Side-chain swaps in a minibinder against Campylobacter CAAX protease

The target is a CAAX protease from Campylobacter, possibly a single domain of it: MITNKIIRDINNLLSRERLKYYNDSIEEHDRNLNLIAQITPNMAMIEISIRNIVDFYLKQEIRSDWIVDPINEYIRNEKENIDSRFKSSQLTHEQYLSNFSFGKIVHLALSEEYNLGKEIFTNLNLLDFTKYSKSNKNSYIYDNKKNNFDDIQKTEIILKLLLTIRNRCYHWENLLKTRTGNHNRKYPRITTNFKDVPKIETKINKDNFKSTYIGIDPSKIDAFLYDILNIFLLGVKSNFSRAQQ

The starting minibinder is: SDDELREKLSTLIAVGKALQRLARRAARAGDDRRFERLARNVWEDAFEFIPAARRLLRDPDNRGELENLKGEFFTLKWAVKDLVKAYRARRAS

Folding the sequences together gives this model.
Amino acid sequence: MITNKIIRDINNLLSRERLKYYNDSIEEHDRNLNLIAQITPNMAMIEISIRNIVDFYLKQEIRSDWIVDPINEYIRNEKENIDSRFKSSQLTHEQYLSNFSFGKIVHLALSEEYNLGKEIFTNLNLLDFTKYSKSNKNSYIYDNKKNNFDDIQKTEIILKLLLTIRNRCYHWENLLKTRTGNHNRKYPRITTNFKDVPKIETKINKDNFKSTYIGIDPSKIDAFLYDILNIFLLGVKSNFSRAQQ
Amino acid sequence: SDDELREKLSTLIAVGKALQRLARRAARAGDDRRFERLARNVWEDAFEFIPAARRLLRDPDNRGELENLKGEFFTLKWAVKDLVKAYRARRAS
Repeated sequence: MITNKIIRDINNLLSRERLKYYNDSIEEHDRNLNLIAQITPNMAMIEISIRNIVDFYLKQEIRSDWIVDPINEYIRNEKENIDSRFKSSQLTHEQYLSNFSFGKIVHLALSEEYNLGKEIFTNLNLLDFTKYSKSNKNSYIYDNKKNNFDDIQKTEIILKLLLTIRNRCYHWENLLKTRTGNHNRKYPRITTNFKDVPKIETKINKDNFKSTYIGIDPSKIDAFLYDILNIFLLGVKSNFSRAQQ
Repeated sequence: SDDELREKLSTLIAVGKALQRLARRAARAGDDRRFERLARNVWEDAFEFIPAARRLLRDPDNRGELENLKGEFFTLKWAVKDLVKAYRARRAS
């Protein structure tokens, strides 16, 4: 039974809790939506490119119909999810690929079974995480020793950051927030913890890793996505960045 | 198991909602701007954690959603630790 009608003004339609997250400012809320709109074409191009790179290699590793006729339960479960959503089991490979969860594409790429960590990105020797947040490092601590990230570790970090950015865009979540840490230092909330990166899974005790956080400052999201697309996917070695030049 | 993960996620969502209520009370009871900010951080981090946990609950096999939720959980945990530390420091003075 409807007992009260909704008040039709923008503050109420956005909700008090959502506006509180933006300091009760419609203008701050709009800034976030404008940032999402600004970065979405590059985010989309990156996602499409990664899907097609993974598909290219999985066609070699498995076969050209690797989704239509799944070889393992992980792929079969996602095919069944897609079949359920479309009420059909007769989609084309391309239709399955475009509807395959991006998070699950990333999981396949990073799995030990396919191990595509060296195949997704190029030019990773040029990657400097400190470009995207001053709190970042290009190394981690294991057993009290400093170790530089290798290309597989860089790939895993990039993919996890892309998943976080994409998830926030797709759910209209706030990209502009930061976290205030110890000693009033500001840290990006778009972040990943290296301690859980799969490359460490083998014979190394994970308890000997200290947590290393790699993040993207809100003001650097556009530059990060631009660099991923142009330098690390397309292979352009120019230092030009639209946001920096 | 999937059942065990689903139960843990449901519990974590309930905890997240409880943390938002606690954080709102703490912000109103705070006697300086830093304490109020720490309480607001807990509320905000729970606001992002809850939807992320719900997405994983709907698709437990999605490793991308799992990795995202780990980040949100860590952020929330850190915010709570900072707030508790500030609360204890005030009581000790």

All structures and binding effects described here are computed predictions, and none has been measured.

Round 1 swaps the binder's glutamate 65 to aspartate, and the predicted consequence is preserved binding. Either side chain, on helix 3, only grazes the target's Asn167, so shortening it seems to matter little. The starting sequence remains the working design.

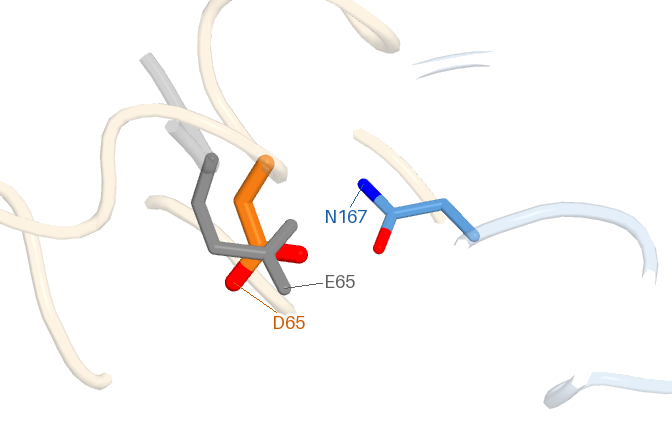
Glutamate 65 to aspartate beside target Asn167, with the old side chain in gray, the new one in orange and the target in blue. Only one of the repeated predictions is pictured each time, with dashes for its possible hydrogen bonds; some don't hold up in repeat predictions, and the text doesn't count them.

In round 2, with asparagine 68 changed to serine, predicted affinity for the target rises sharply. The asparagine, also on helix 3, merely brushes the target's Thr164 and Asn167, whereas serine hydrogen bonds to Thr164 and rests against Leu163. A shorter polar side chain probably fits this spot better. The working design takes on Ser68.

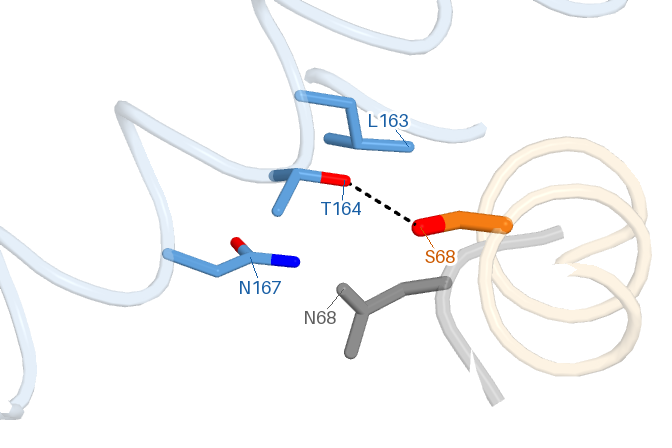
Asparagine 68 to serine, with target Leu163, Thr164 and Asn167.

Given glutamate 65 to aspartate together with threonine 75 to leucine in round 3, binding is expected to improve. Asp65 keeps the hydrogen bond that glutamate now makes to the target's Asn167, though it loses contact with Leu163. Further along helix 3, where threonine hardly reached the target, Leu75 packs against Thr191 and its backbone hydrogen bonds to Arg179. Round 1 hints that leucine is the useful half, but that comparison lacked Ser68. Both swaps carry forward.

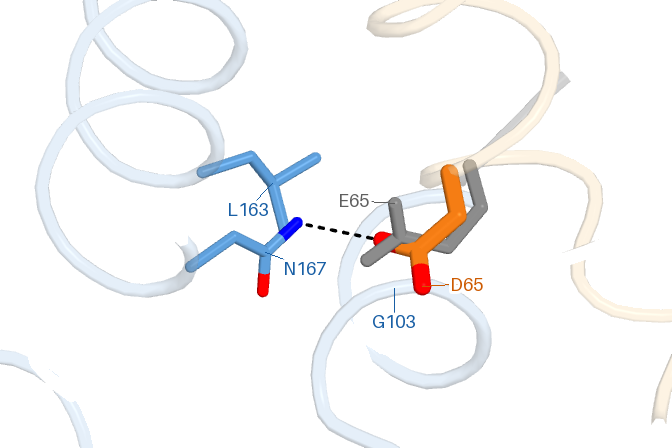
Glutamate 65 to aspartate, with target Gly103, Leu163 and Asn167.

The round 4 variant, glutamate 48 to leucine, is predicted to bind more avidly than the working design. On helix 2, glutamate forms salt bridges with the target's Arg168 and Arg189, and both hydrogen bonds to and leans on Tyr21. Leucine keeps only the packing. Burying a charge means stripping away its water, and the salt bridges may not repay that cost beside this aromatic ring. Leu48 joins the working design.

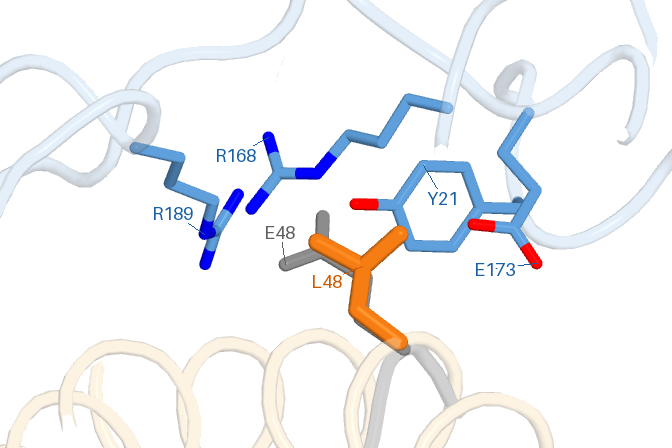
Glutamate 48 to leucine, with target Tyr21, Arg168, Glu173 and Arg189.

In round 5, glycine 64 to valine is modelled as highly unfavorable for binding. This helix 3 glycine lies close enough to the target's Gly103 for their backbones to hydrogen bond. Valine touches Gly103 and Leu163, but that bond disappears, as does the salt bridge from the binder's Asp59 to the target's Lys104. The branched side chain probably holds the backbones apart, and Gly64 stays.

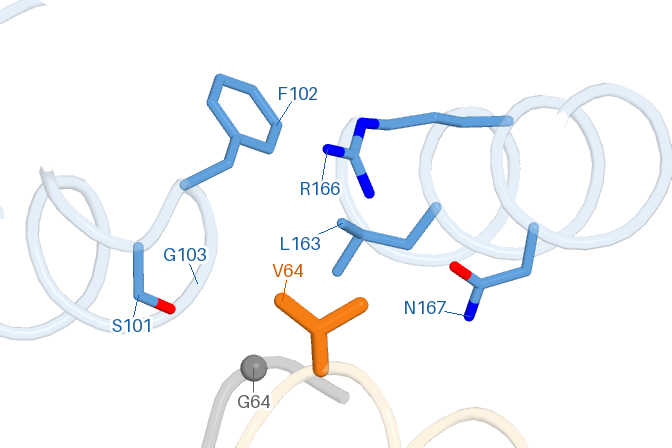
Glycine 64 to valine, with nearby target residues including Gly103 and Leu163.

Compared with the working design, the round 6 binder carrying asparagine 62 to glutamine shows a loss of predicted affinity. In the loop before helix 3, asparagine nestles against the target's Gly103 and Lys104. Glutamine instead skims Asn81 and Arg85, and the binder's Asp59 again loses its salt bridge. With the amide group unchanged, the extra length is the likely problem. The swap is dropped.

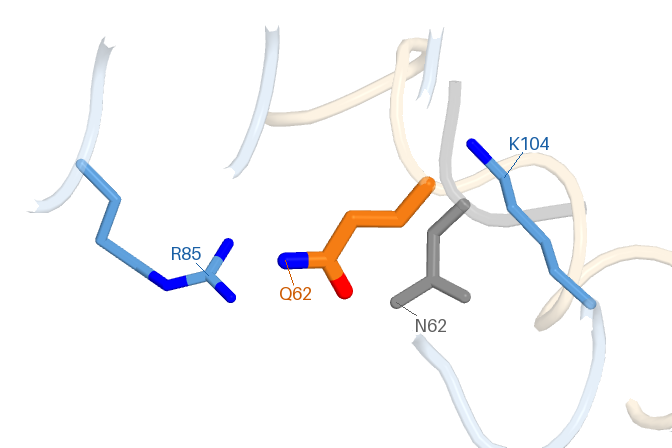
Asparagine 62 to glutamine, with the old binder overlaid on the new pose near target Arg85 and Lys104.

Round 7 swaps leucine 75 to aspartate, and the computed consequence is greatly weakened binding. In the working design, leucine lies against the target's Arg189 and Thr191. Aspartate gains salt bridges to Arg179 and Arg189, but leaves Thr191, and the binder shifts on the target. This patch appears to reward nonpolar packing despite its positive charges, so Leu75 remains.

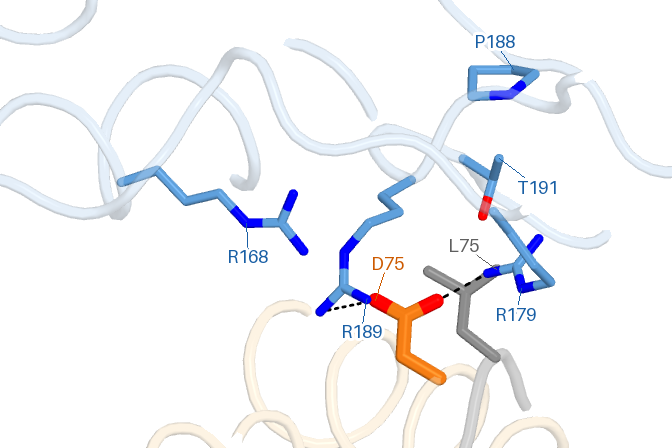
Leucine 75 to aspartate, with target residues including Arg179, Arg189 and Thr191.

In round 8, with aspartate 45 changed to alanine, affinity is predicted to fall steeply. The helix 2 aspartate pairs with the target's Arg189, a salt bridge that alanine cannot make. That pairing may be an anchor, but the variant cannot be placed reliably on the target, so its contacts are unknown. Asp45 is kept.

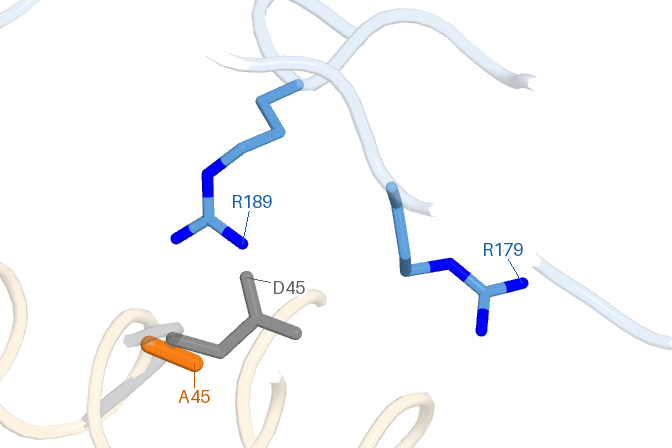
Aspartate 45 to alanine, with target Arg179 and Arg189.

Given aspartate 61 to methionine and aspartate 82 to glycine in round 9, diminished binding is expected. In the loop, position 61 trades a backbone hydrogen bond to the target's Tyr74 for packing against Tyr74 and Asn77. On helix 3, glycine gives up a salt bridge to the target's Arg179 and may also loosen the helix. The effects cannot be separated, and neither swap is kept.

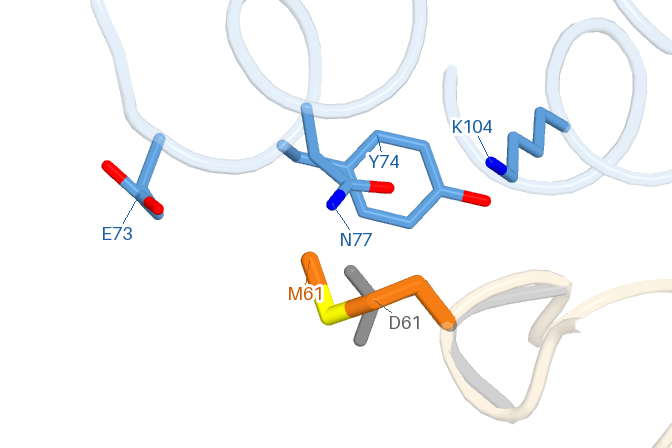
Aspartate 61 to methionine, with target Glu73, Tyr74, Asn77 and Lys104.

The round 10 variant, arginine 55 to methionine plus arginine 63 to glutamine, is predicted to bind far less avidly than the working design. On helix 2, Met55 touches the target's Asn167 and His171, but lacks arginine's hydrogen bond to His171 and salt bridge to Glu173. On helix 3, Gln63 sits against the target's His107 as arginine did. The contacts point toward position 55, though either swap could contribute. Both arginines stay.

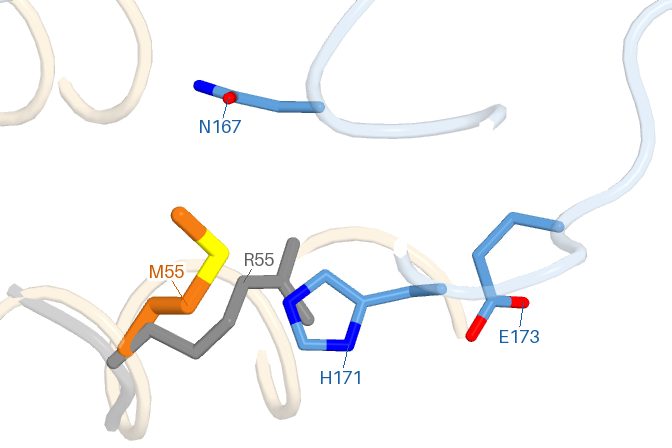
Arginine 55 to methionine, with target Asn167, His171 and Glu173.

In round 11, leucine 48 to tyrosine is computed to be unfavorable for binding. The ring leaves the target's Tyr21 to lie against Arg168, Lys177 and Arg189, and hydrogen bonds to the backbone of Asn174. Meanwhile the binder's Glu44 loses its packing with Tyr21 and Arg189. Taken with round 4, this suggests a site suited to a medium-sized nonpolar side chain, and leucine is retained.

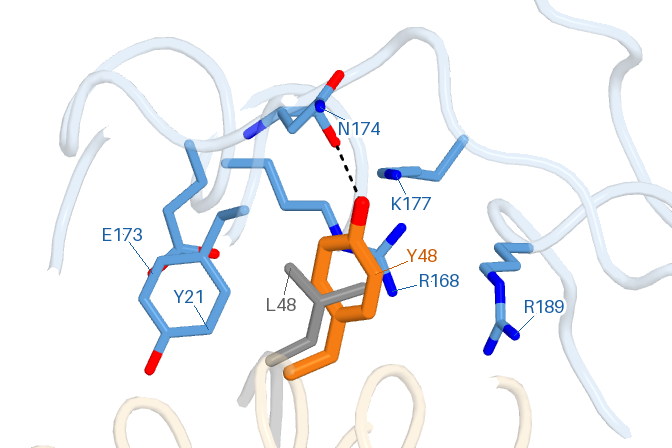
Leucine 48 to tyrosine, with target residues including Tyr21, Arg168, Asn174, Lys177 and Arg189.

Against the working design, the round 12 binder carrying aspartate 59 to phenylalanine and asparagine 62 to aspartate shows a large loss of modelled affinity. Phe59 forfeits the salt bridge to the target's Lys104 and finds no lasting partner, while Asp62 keeps only a glancing contact with Gly103 and Lys104. The loop seems to lose its grip, through either swap or both, and the pair is set aside.

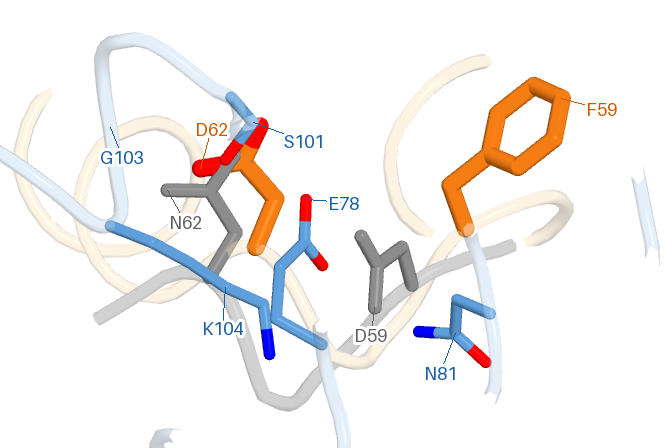
Asparagine 62 to aspartate and aspartate 59 to phenylalanine, with target Glu78, Asn81, Ser101, Gly103 and Lys104.

Round 13 swaps arginine 55 to aspartate, with much weaker binding as the predicted consequence. Aspartate still hydrogen bonds to the target's His171, but no longer packs against it or pairs with Glu173. A short, negative side chain near that glutamate probably replaces attraction with repulsion. The working design is unchanged.

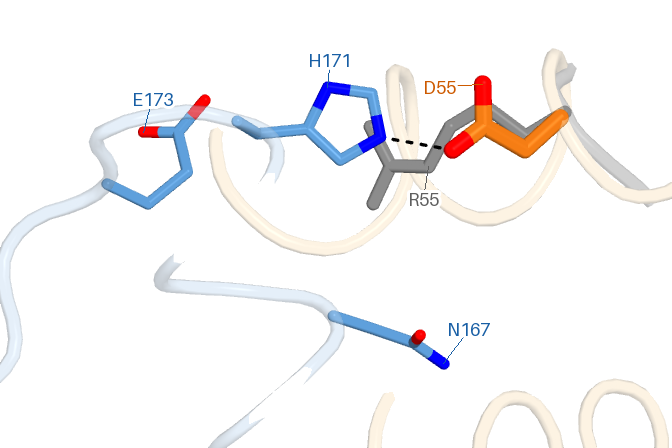
Arginine 55 to aspartate, with target Asn167, His171 and Glu173.

In round 14, with asparagine 41 changed to glutamine and arginine 63 to serine, affinity is expected to drop sharply. On helix 2, position 41 exchanges a hydrogen bond to the target's Thr180 backbone for contact with Arg179. Ser63 stays against the target's His107 and adds hydrogen bonds to it and Tyr74. Elsewhere, the binder's Glu44 loses its salt bridge to Arg189, which may matter, but neither swap can be singled out. Both are dropped.

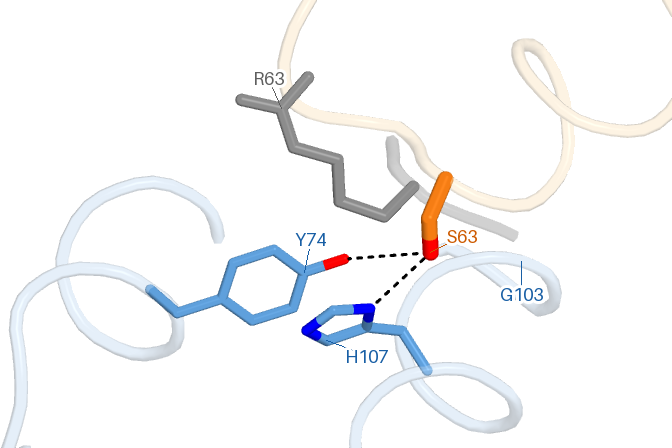
Arginine 63 to serine, with target Tyr74, Gly103 and His107.

Given asparagine 62 to glycine and phenylalanine 74 to glutamate in round 15, the prediction is greatly diminished binding. Gly62 scarcely reaches the target's Lys104, which also loses its salt bridge with the binder's Asp59. On helix 3, Glu74 stays against the target's Asn193 and hydrogen bonds to it, but gives up phenylalanine's contact with Tyr213. A floppier loop and lost aromatic packing are both plausible causes, and neither swap carries forward.

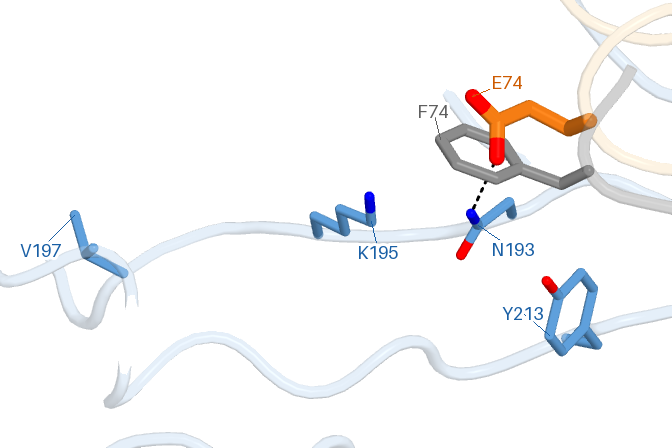
Phenylalanine 74 to glutamate, with target Asn193, Lys195, Val197 and Tyr213.

The round 16 variant, arginine 55 to threonine, is expected to bind less avidly than the working design. Threonine only just reaches the target's His171, and the salt bridge to Glu173 is gone. The penalty is milder than with aspartate, as would fit removing a helpful charge instead of reversing it. Arg55 stays.

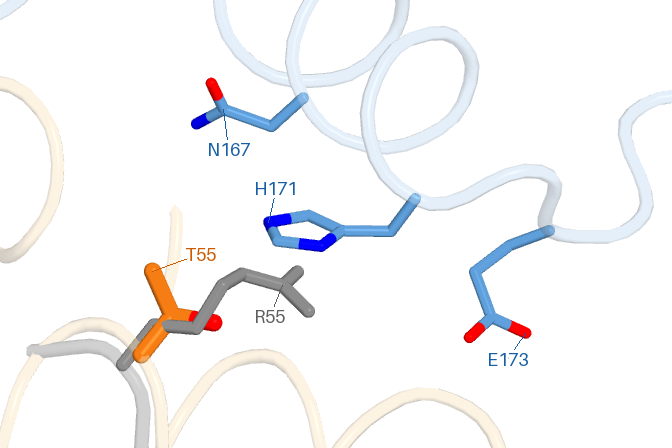
Arginine 55 to threonine, with target Asn167, His171 and Glu173.

The best design overall comes from round 4 and is predicted to bind far better than the start. It carries Leu48, Asp65, Ser68 and Leu75: SDDELREKLSTLIAVGKALQRLARRAARAGDDRRFERLARNVWEDAFLFIPAARRLLRDPDNRGDLESLKGEFFLLKWAVKDLVKAYRARRAS

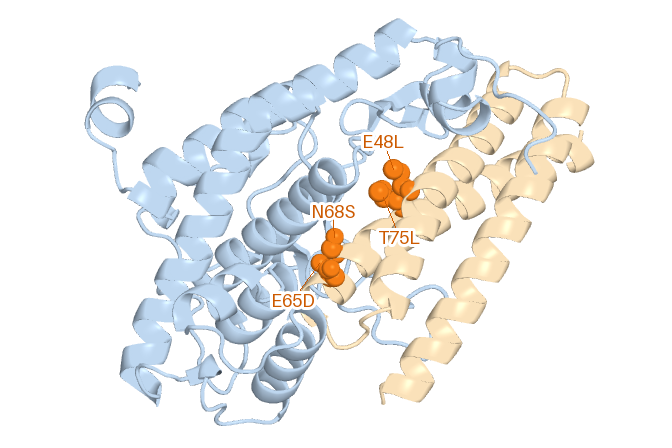
The final complex, with the target in pale blue, the binder in pale orange and side chains that differ from the start as orange spheres.

The predictions favor a binder that holds this target through helix 2, helix 3 and the loop between them. On helix 2, they favor an acid at 45 for the target's Arg189, a medium-sized nonpolar residue at 48 against Tyr21, and a long, positive side chain at 55 for His171 and Glu173. In the loop, they favor asparagine at 62 against the target's Gly103 and Lys104. On helix 3, they favor glycine at 64 for a close approach to the target's Gly103, a small hydrogen-bonding residue at 68 for Thr164, and leucine at 75 against Arg189 and Thr191. Either acid seems acceptable at 65.

The binder's Asn41, Asp59, Asp61, Arg63, Phe74 and Asp82 look worth keeping, though they were changed only in paired swaps. The predictions argue against added bulk at 62 or 64, tyrosine at 48, and negative charge at 48, 55 or 75, even where a target arginine offers a salt bridge.